# Fitting an antibody to an archaeal aspartic protease

A protein surface that mixes charged side chains, hydrophobic patches and exposed backbone poses a chemical problem: a binder must cover it while replacing the hydrogen bonds that water supplied. Here that surface belongs to an archaeal clan AA aspartic protease, and the binder is an antibody Fv. All structures and outcomes below are a model's predictions, not laboratory measurements.

Target: MKGFFRLGSPIIELKIEGRKVEALLDTGFNGHILLPNSIIQELGLDQIGISDYVTASGDNSFTKVYAGKILFLEEEIEVPILSTDADFALAGMELFDSCKIMIERKKEIVEVVKSR

Starting Fv: VH: DVQLQESGPSLVKPSQTLSLTCSVTGDSIRSSLNSWIRKFPGNRLEYMGFVLGRGFTLYNPSLKSRISITRDTSKNQYYLDLNSVTTEDTATYYCANGAGRYWGQGTLVTVSA VL: DIVLTQSPATLSVTPGNSVSLSCRASQSVENVLHWYQQKSHESPRLLIKYATELLSGIPSRFSGSGSGTDFTLSINSVETEDFGMYFCQQNNGLPITFGGGTKLEIK

Predicted structure:
Amino acid sequence: MKGFFRLGSPIIELKIEGRKVEALLDTGFNGHILLPNSIIQELGLDQIGISDYVTASGDNSFTKVYAGKILFLEEEIEVPILSTDADFALAGMELFDSCKIMIERKKEIVEVVKSR
Amino acid sequence: DVQLQESGPSLVKPSQTLSLTCSVTGDSIRSSLNSWIRKFPGNRLEYMGFVLGRGFTLYNPSLKSRISITRDTSKNQYYLDLNSVTTEDTATYYCANGAGRYWGQGTLVTVSA
Amino acid sequence: DIVLTQSPATLSVTPGNSVSLSCRASQSVENVLHWYQQKSHESPRLLIKYATELLSGIPSRFSGSGSGTDFTLSINSVETEDFGMYFCQQNNGLPITFGGGTKLEIK
């Protein structure tokens, strides 16, 4: 899988429920996919539960968890998708489990492959 | 055509681990929500949890200390392990897939000394 | 936990008449409420998702309404195959919960 840079940030293209979605490759996001609410509604994703998480202030919060089928490294998989009010998507470290990520900032290269 | 079938013991002793298998045909568990639900005597349903193809799980908090839901995508099977059972865990156990669209026939598990 | 209270517990009806089954949530579940049917010796069957969306293959005599805390499953002109248990389920709170059920039986 090859990504690109946009405004200095690494972007990958995901295919979610048959649609192309650009996501920021975010090594600080400890989930699979974070998706704008508008894209979740457009895709008609099923809500599969509620997940709790602790904010930076230590408070508990709850967020809706959706399910989506993605084509990732030539494999169709169903992954959890969290919602955001932001207008951009994130791809997080749980999606890249067992992957090698190569980023060359100066050459603007982003690559993701299965780890040995 | 999607079919689910539960398998495992029908009788488990208290303090043991209840272990069940769901075998799925007609669709891949890799691309599905794979859940376990149980029905107690008296028709009360309890949602136990699910596993996605990549191993993400969500459990009922009341069971979280004793439940494990796992999968083997190469066998197209997923599993329930419920530790430290008591007679209160006597129920009919269902596997379900496709967000409740497809269900197994259910298997009665009795927890008795 | 979000408690779903279904009423009545038992509903006796003559085939051909219409009925409504109630599900009340202890707090708002928005529209994330689903209806299941379970006949004797069968597995549950999903009828309606998101309060109002009838699944493919379910007869059009079934319909759902409501949002927030008050939900209704309606069956126009009940047929003999409709007798059995009906459960509501919510997915907007942790844990996911079911109602206690309504038994629909012949009068």

Numbering is sequential along each chain. Antibody residues are marked VH or VL, and unmarked residues belong to the target. Each variant is made from, and compared with, the best design so far, called the template.

## VL Y50K and G93Q

VL Y50, in CDR-L2, hydrogen-bonds to the Q47 backbone, while VL G93, in CDR-L3, grazes I50. What do lysine and glutamine do here?

Predicted affinity is far lower. The model finds no reliable binding arrangement, so neither substitution can be singled out.

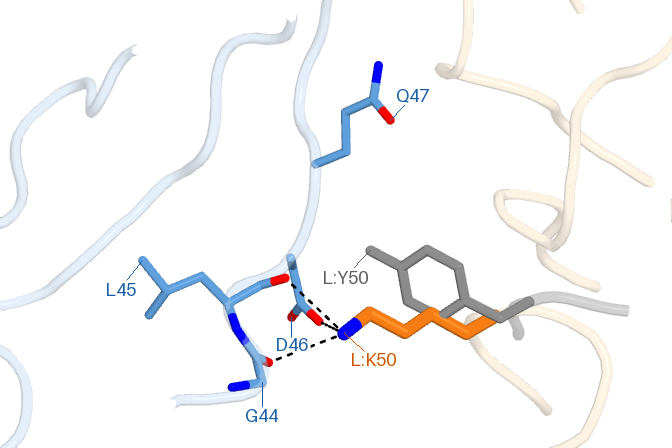
VL Y50K beside target residues G44 to Q47, with the old side chain gray, the new one orange and the target blue. These views use one predicted model apiece and draw its polar contacts as dashes; the description keeps to bonds found in a majority of the models.

## VH R30L and A99N

VH R30, in CDR-H1, lies against E75 and I77, forms a salt bridge with E75 and pairs its backbone with that of E78. VH A99, in CDR-H3, has no stable contact. How do leucine and asparagine compare?

The variant ranks better and becomes the template. Leucine keeps the I77 contact and backbone pairing, and asparagine brushes D46, Q47 and I48. The salt bridge appears dispensable, though either substitution could supply the gain.

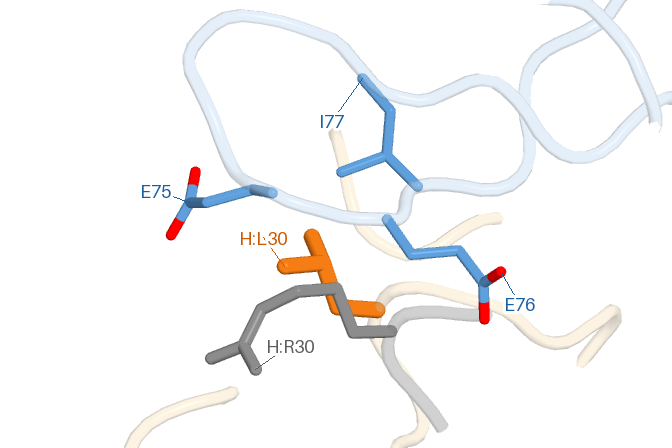
VH R30L near E75, E76 and I77.

## VL N91S

VL N91, in CDR-L3, rests against I48 and hydrogen-bonds to Q47 through both backbone and side chain. What changes with the shorter serine?

It is predicted to impair binding. The bond from the antibody's backbone survives, but the side chain's bond and I48 packing disappear, probably because serine lacks the reach.

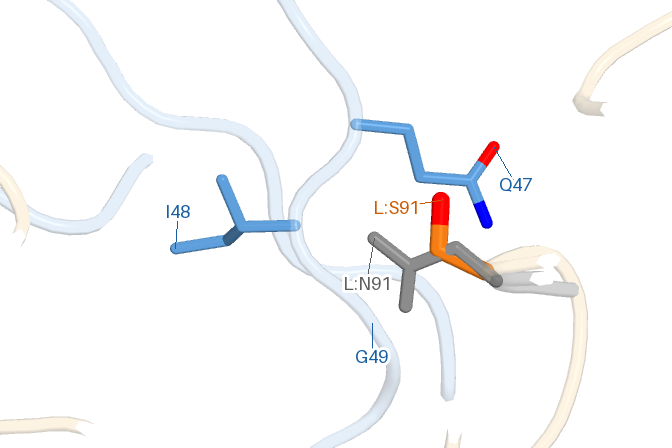
VL N91S next to Q47, I48 and G49.

## VH F50I and L52G

In CDR-H2, VH F50 touches I48, and VH L52 covers V79 and P80. How do smaller residues fare?

The pair is predicted to bind worse. Isoleucine only skims I48, glycine holds no contact, and VH L30 loses its backbone pairing with E78. Despite new contacts elsewhere, the hydrophobic patch is probably left underfilled.

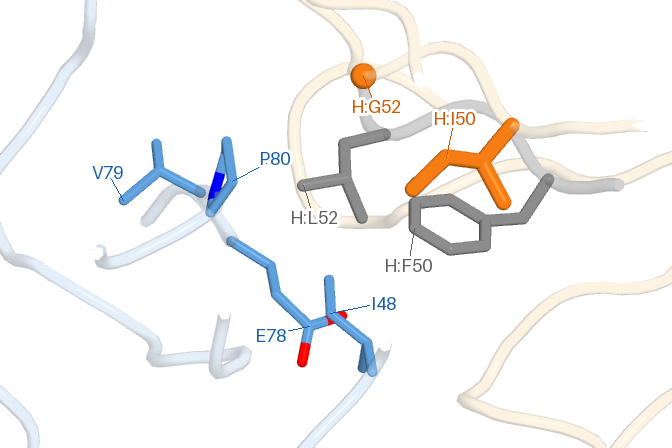
VH F50I and L52G facing I48, E78, V79 and P80.

## VH R54S

VH R54, in CDR-H2, forms a salt bridge with E75, leans on I77 and hydrogen-bonds to the L95 backbone. What happens with serine?

Predicted affinity is far higher, and this becomes the template. Serine bonds to the E78 backbone through both its own backbone and its hydroxyl, and it touches V79. VH L52 also gains contact with I48. A small side chain likely lets the loop settle against the target's strand, where short-range hydrogen bonds outweigh those of a flexible arginine.

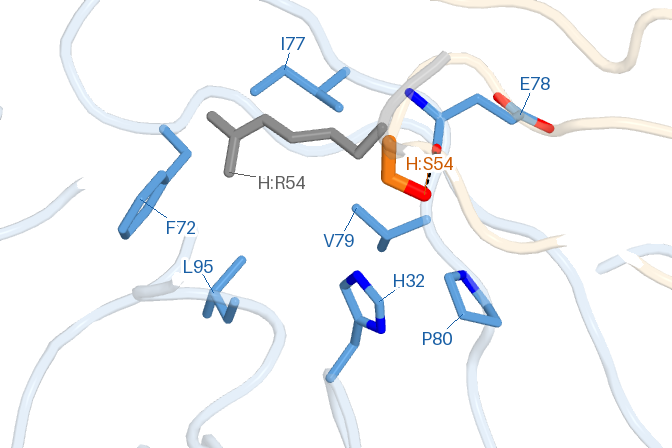
VH R54S with I77, E78, V79 and L95.

## VL E53T and N91S

VL E53, in CDR-L2, has no lasting contact, and VL N91 now shows just its backbone bond to Q47. What follows from threonine and serine?

Predicted affinity is about unchanged, so the template stays. Threonine remains off the target and serine only grazes Q47 to G49, while VH N99 gains a hydrogen bond to D46 and VH S31 meets K69. These gains may offset the lost bond.

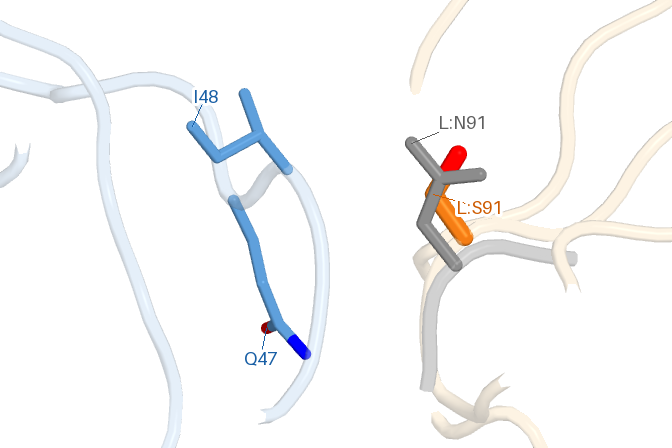
VL N91S alongside Q47 and I48.

## VL N91S and L94Y

VL N91 bonds to Q47, and VL L94, also in CDR-L3, sits against I50. What if serine is paired with tyrosine?

This combination ranks worse. Serine scarcely reaches Q47, and tyrosine makes no stable contact. Leucine may fit I50 better than a rigid ring does, but both losses could contribute.

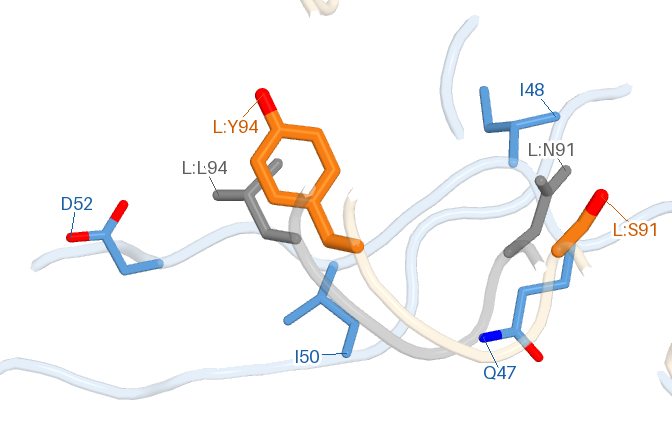
VL N91S and L94Y near Q47, I48, I50 and D52.

## VH L30V and S31F

VH L30 touches E75 and I77 and pairs with the E78 backbone, while neighboring VH S31 touches E76. What is the effect of valine and phenylalanine?

The variant is predicted to bind far worse. Valine loses only E75, and phenylalanine contacts both K69 and E76. An aromatic ring may sit poorly among these charges, but the contacts do not explain so large a drop.

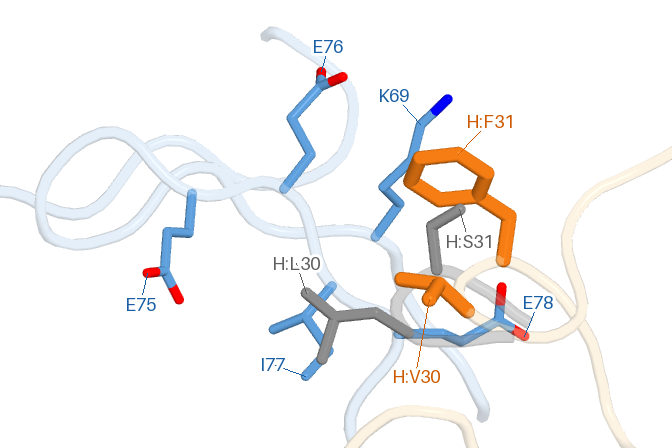
VH L30V and S31F opposite K69 and E75 to E78.

## VH S32K and N99G

VH S32, in CDR-H1, lightly touches E78, and VH N99 brushes D46 to I48. How does the interface respond to lysine and glycine?

Predicted affinity is lower. Lysine forms no salt bridge with E78, and glycine loses touch with the target. The added charge seems to earn little, and glycine may loosen CDR-H3.

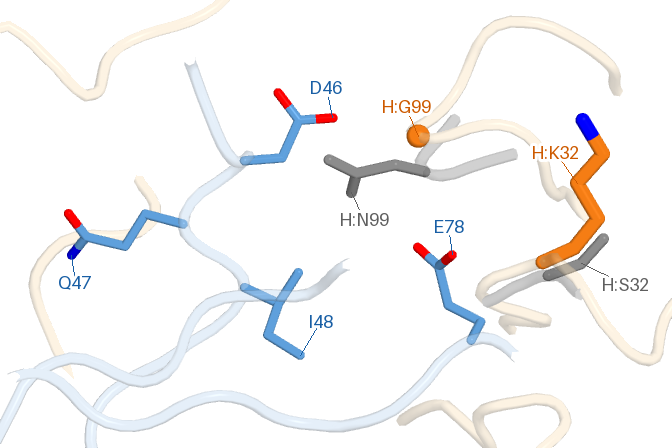
VH S32K and N99G with D46, Q47, I48 and E78.

## VH S54R and VL Y50R

VH S54 holds the E78 backbone and touches V79. VL Y50 hydrogen-bonds to D46 and the Q47 backbone. What does arginine do at both positions?

The variant ranks far worse. VH R54 returns to I77 and L95, abandoning E78. VL R50 forms a salt bridge with D46 and bonds to the G44 and L45 backbones, but loses Q47. Undoing VH R54S could explain the drop by itself, so the effect of VL Y50R is uncertain.

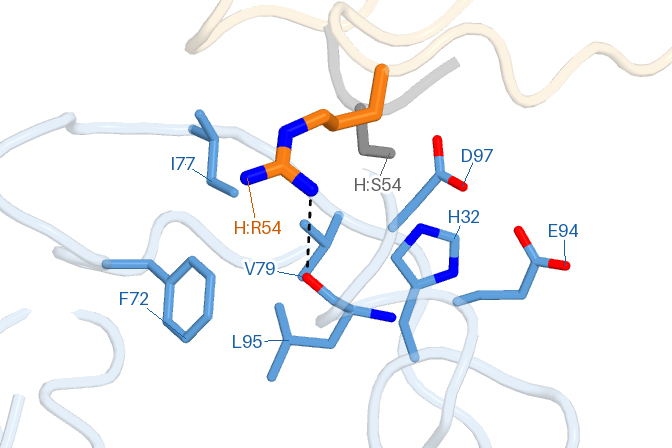
VH S54R among H32, I77, V79 and L95.

## VH S54N

The hydroxyl of VH S54 bonds to the E78 backbone. How does another polar residue, asparagine, compare?

It is predicted to impair binding greatly. Backbone pairing and the V79 contact remain, but the side chain bonds to H32 instead of E78, and VH F56 loses V65. Polarity alone seems insufficient: serine's length and hydroxyl placement probably matter.

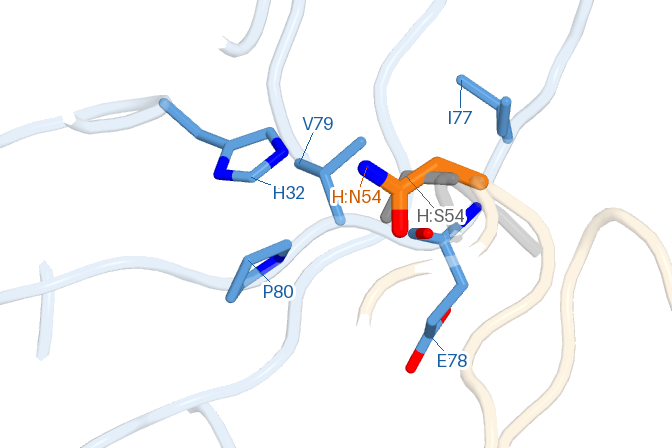
VH S54N beside H32, E78 and V79.

## VL Y50L and G93R

VL Y50 bonds to D46 and Q47, and VL G93 just reaches I50. What comes of leucine and arginine?

Predicted affinity is much lower. Leucine, whose side chain cannot hydrogen-bond, merely grazes D46, and arginine finds no partner. Packing on Q47, I48 and V65 is also lost elsewhere. Removing tyrosine's hydroxyl is a plausible cause, as is replacing a compact glycine.

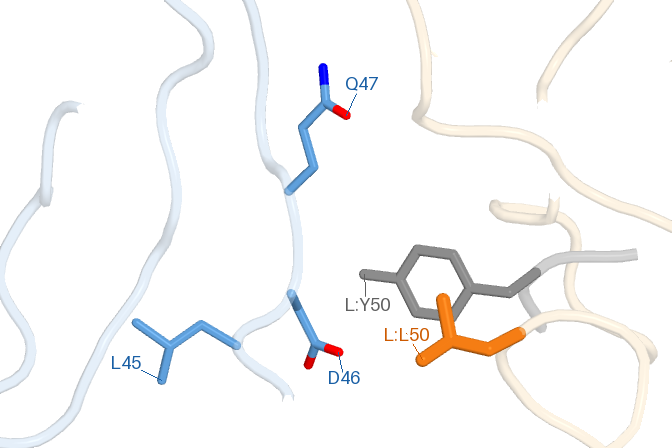
VL Y50L next to L45, D46 and Q47.

## VH F56W and VL P95A

VH F56, in CDR-H2, lies against V65 and P80, while VL P95, in CDR-L3, has no stable target contact. How do tryptophan and alanine fare?

They are predicted to improve binding and are carried forward. Tryptophan keeps both partners, alanine stays off the target, and VH N99 gains a hydrogen bond to D46. The broader ring may cover the patch more fully, though an indirect effect of removing proline is also possible.

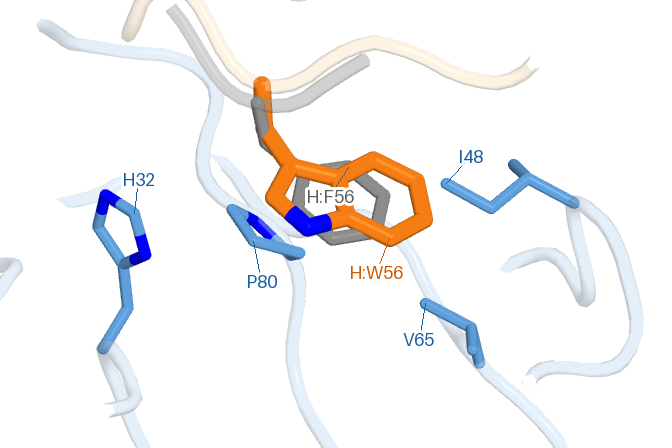
VH F56W with H32, I48, V65 and P80.

## VH S31T and L52F

VH S31 touches E76, and VH L52 nestles against I48 and E78 to P80. What happens when both grow?

The variant is predicted to bind worse. Threonine keeps E76 and phenylalanine adds A67, but VH S54 loses its E78 bonds and V79 contact. The ring may push the loop off the strand, a cost that new contacts elsewhere do not seem to repay.

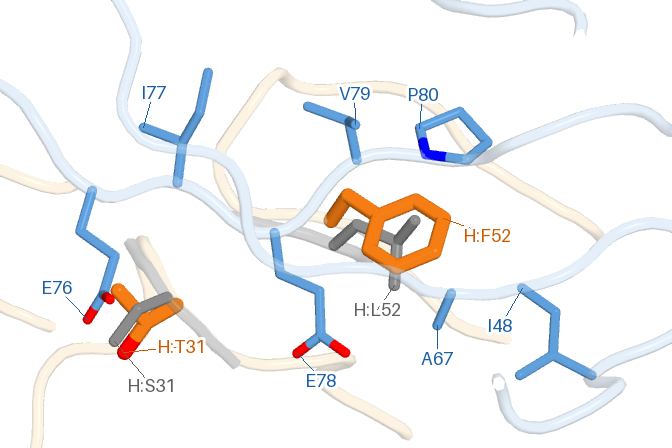
VH S31T and L52F near I48, A67 and E76 to P80.

## VH S32D and VL N91R

VH S32 skims E78, and VL N91 bonds to Q47 through its backbone. What do aspartate and arginine change?

The variant ranks about the same, and the template stays. Aspartate remains peripheral. Arginine keeps the Q47 bond, lies against I48 and bonds to its backbone. That gain may be minor, or offset by placing an acid near E78.

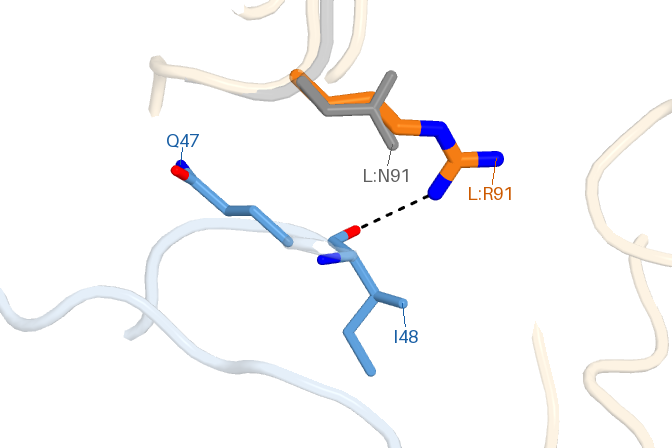
VL N91R beside Q47 and I48.

## What this target wants

The best design carries VH R30L, R54S, F56W and A99N with VL P95A. It is predicted to bind far better than the starting Fv, and the model is confident of its interface.

Final Fv: VH: DVQLQESGPSLVKPSQTLSLTCSVTGDSILSSLNSWIRKFPGNRLEYMGFVLGSGWTLYNPSLKSRISITRDTSKNQYYLDLNSVTTEDTATYYCANGNGRYWGQGTLVTVSA VL: DIVLTQSPATLSVTPGNSVSLSCRASQSVENVLHWYQQKSHESPRLLIKYATELLSGIPSRFSGSGSGTDFTLSINSVETEDFGMYFCQQNNGLAITFGGGTKLEIK

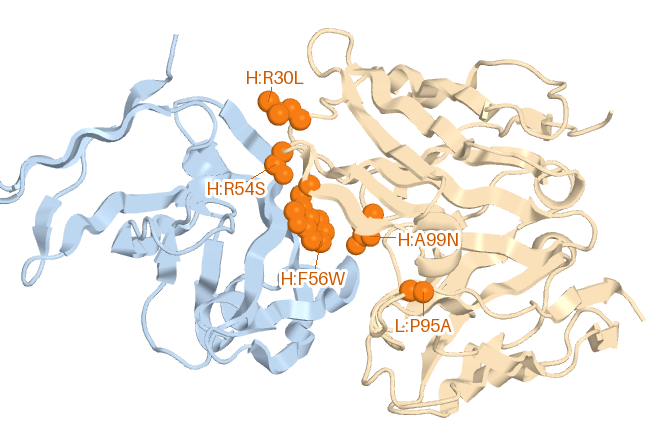
The final complex, with the target pale blue, the binder pale orange and side chains that differ from the start as orange spheres.

The predictions favor backbone hydrogen bonding at E78, supplied by VH L30 and S54. Serine at VH 54 is the clearest preference, since arginine and asparagine each rank far worse. Around it, they favor fitted hydrophobic side chains: VH L33 and F50 on I48, VH L52 across I48, V79 and P80, and VH W56 on V65 and P80.

At D46 and Q47, the favored partners are neutral and polar: VL Y50, N91 and N92, with VH N99. VL L94 covers I50 and F62, and VL E30 pairs with K64, though that salt bridge is never varied.

The predictions discourage trading backbone bonds for salt bridges and shortening VL N91 to serine on its own. With less certainty, because the substitutions come in pairs, they also argue against shrinking or enlarging VH L52, adding bulk at VH 31 or VL 93, and replacing VL Y50.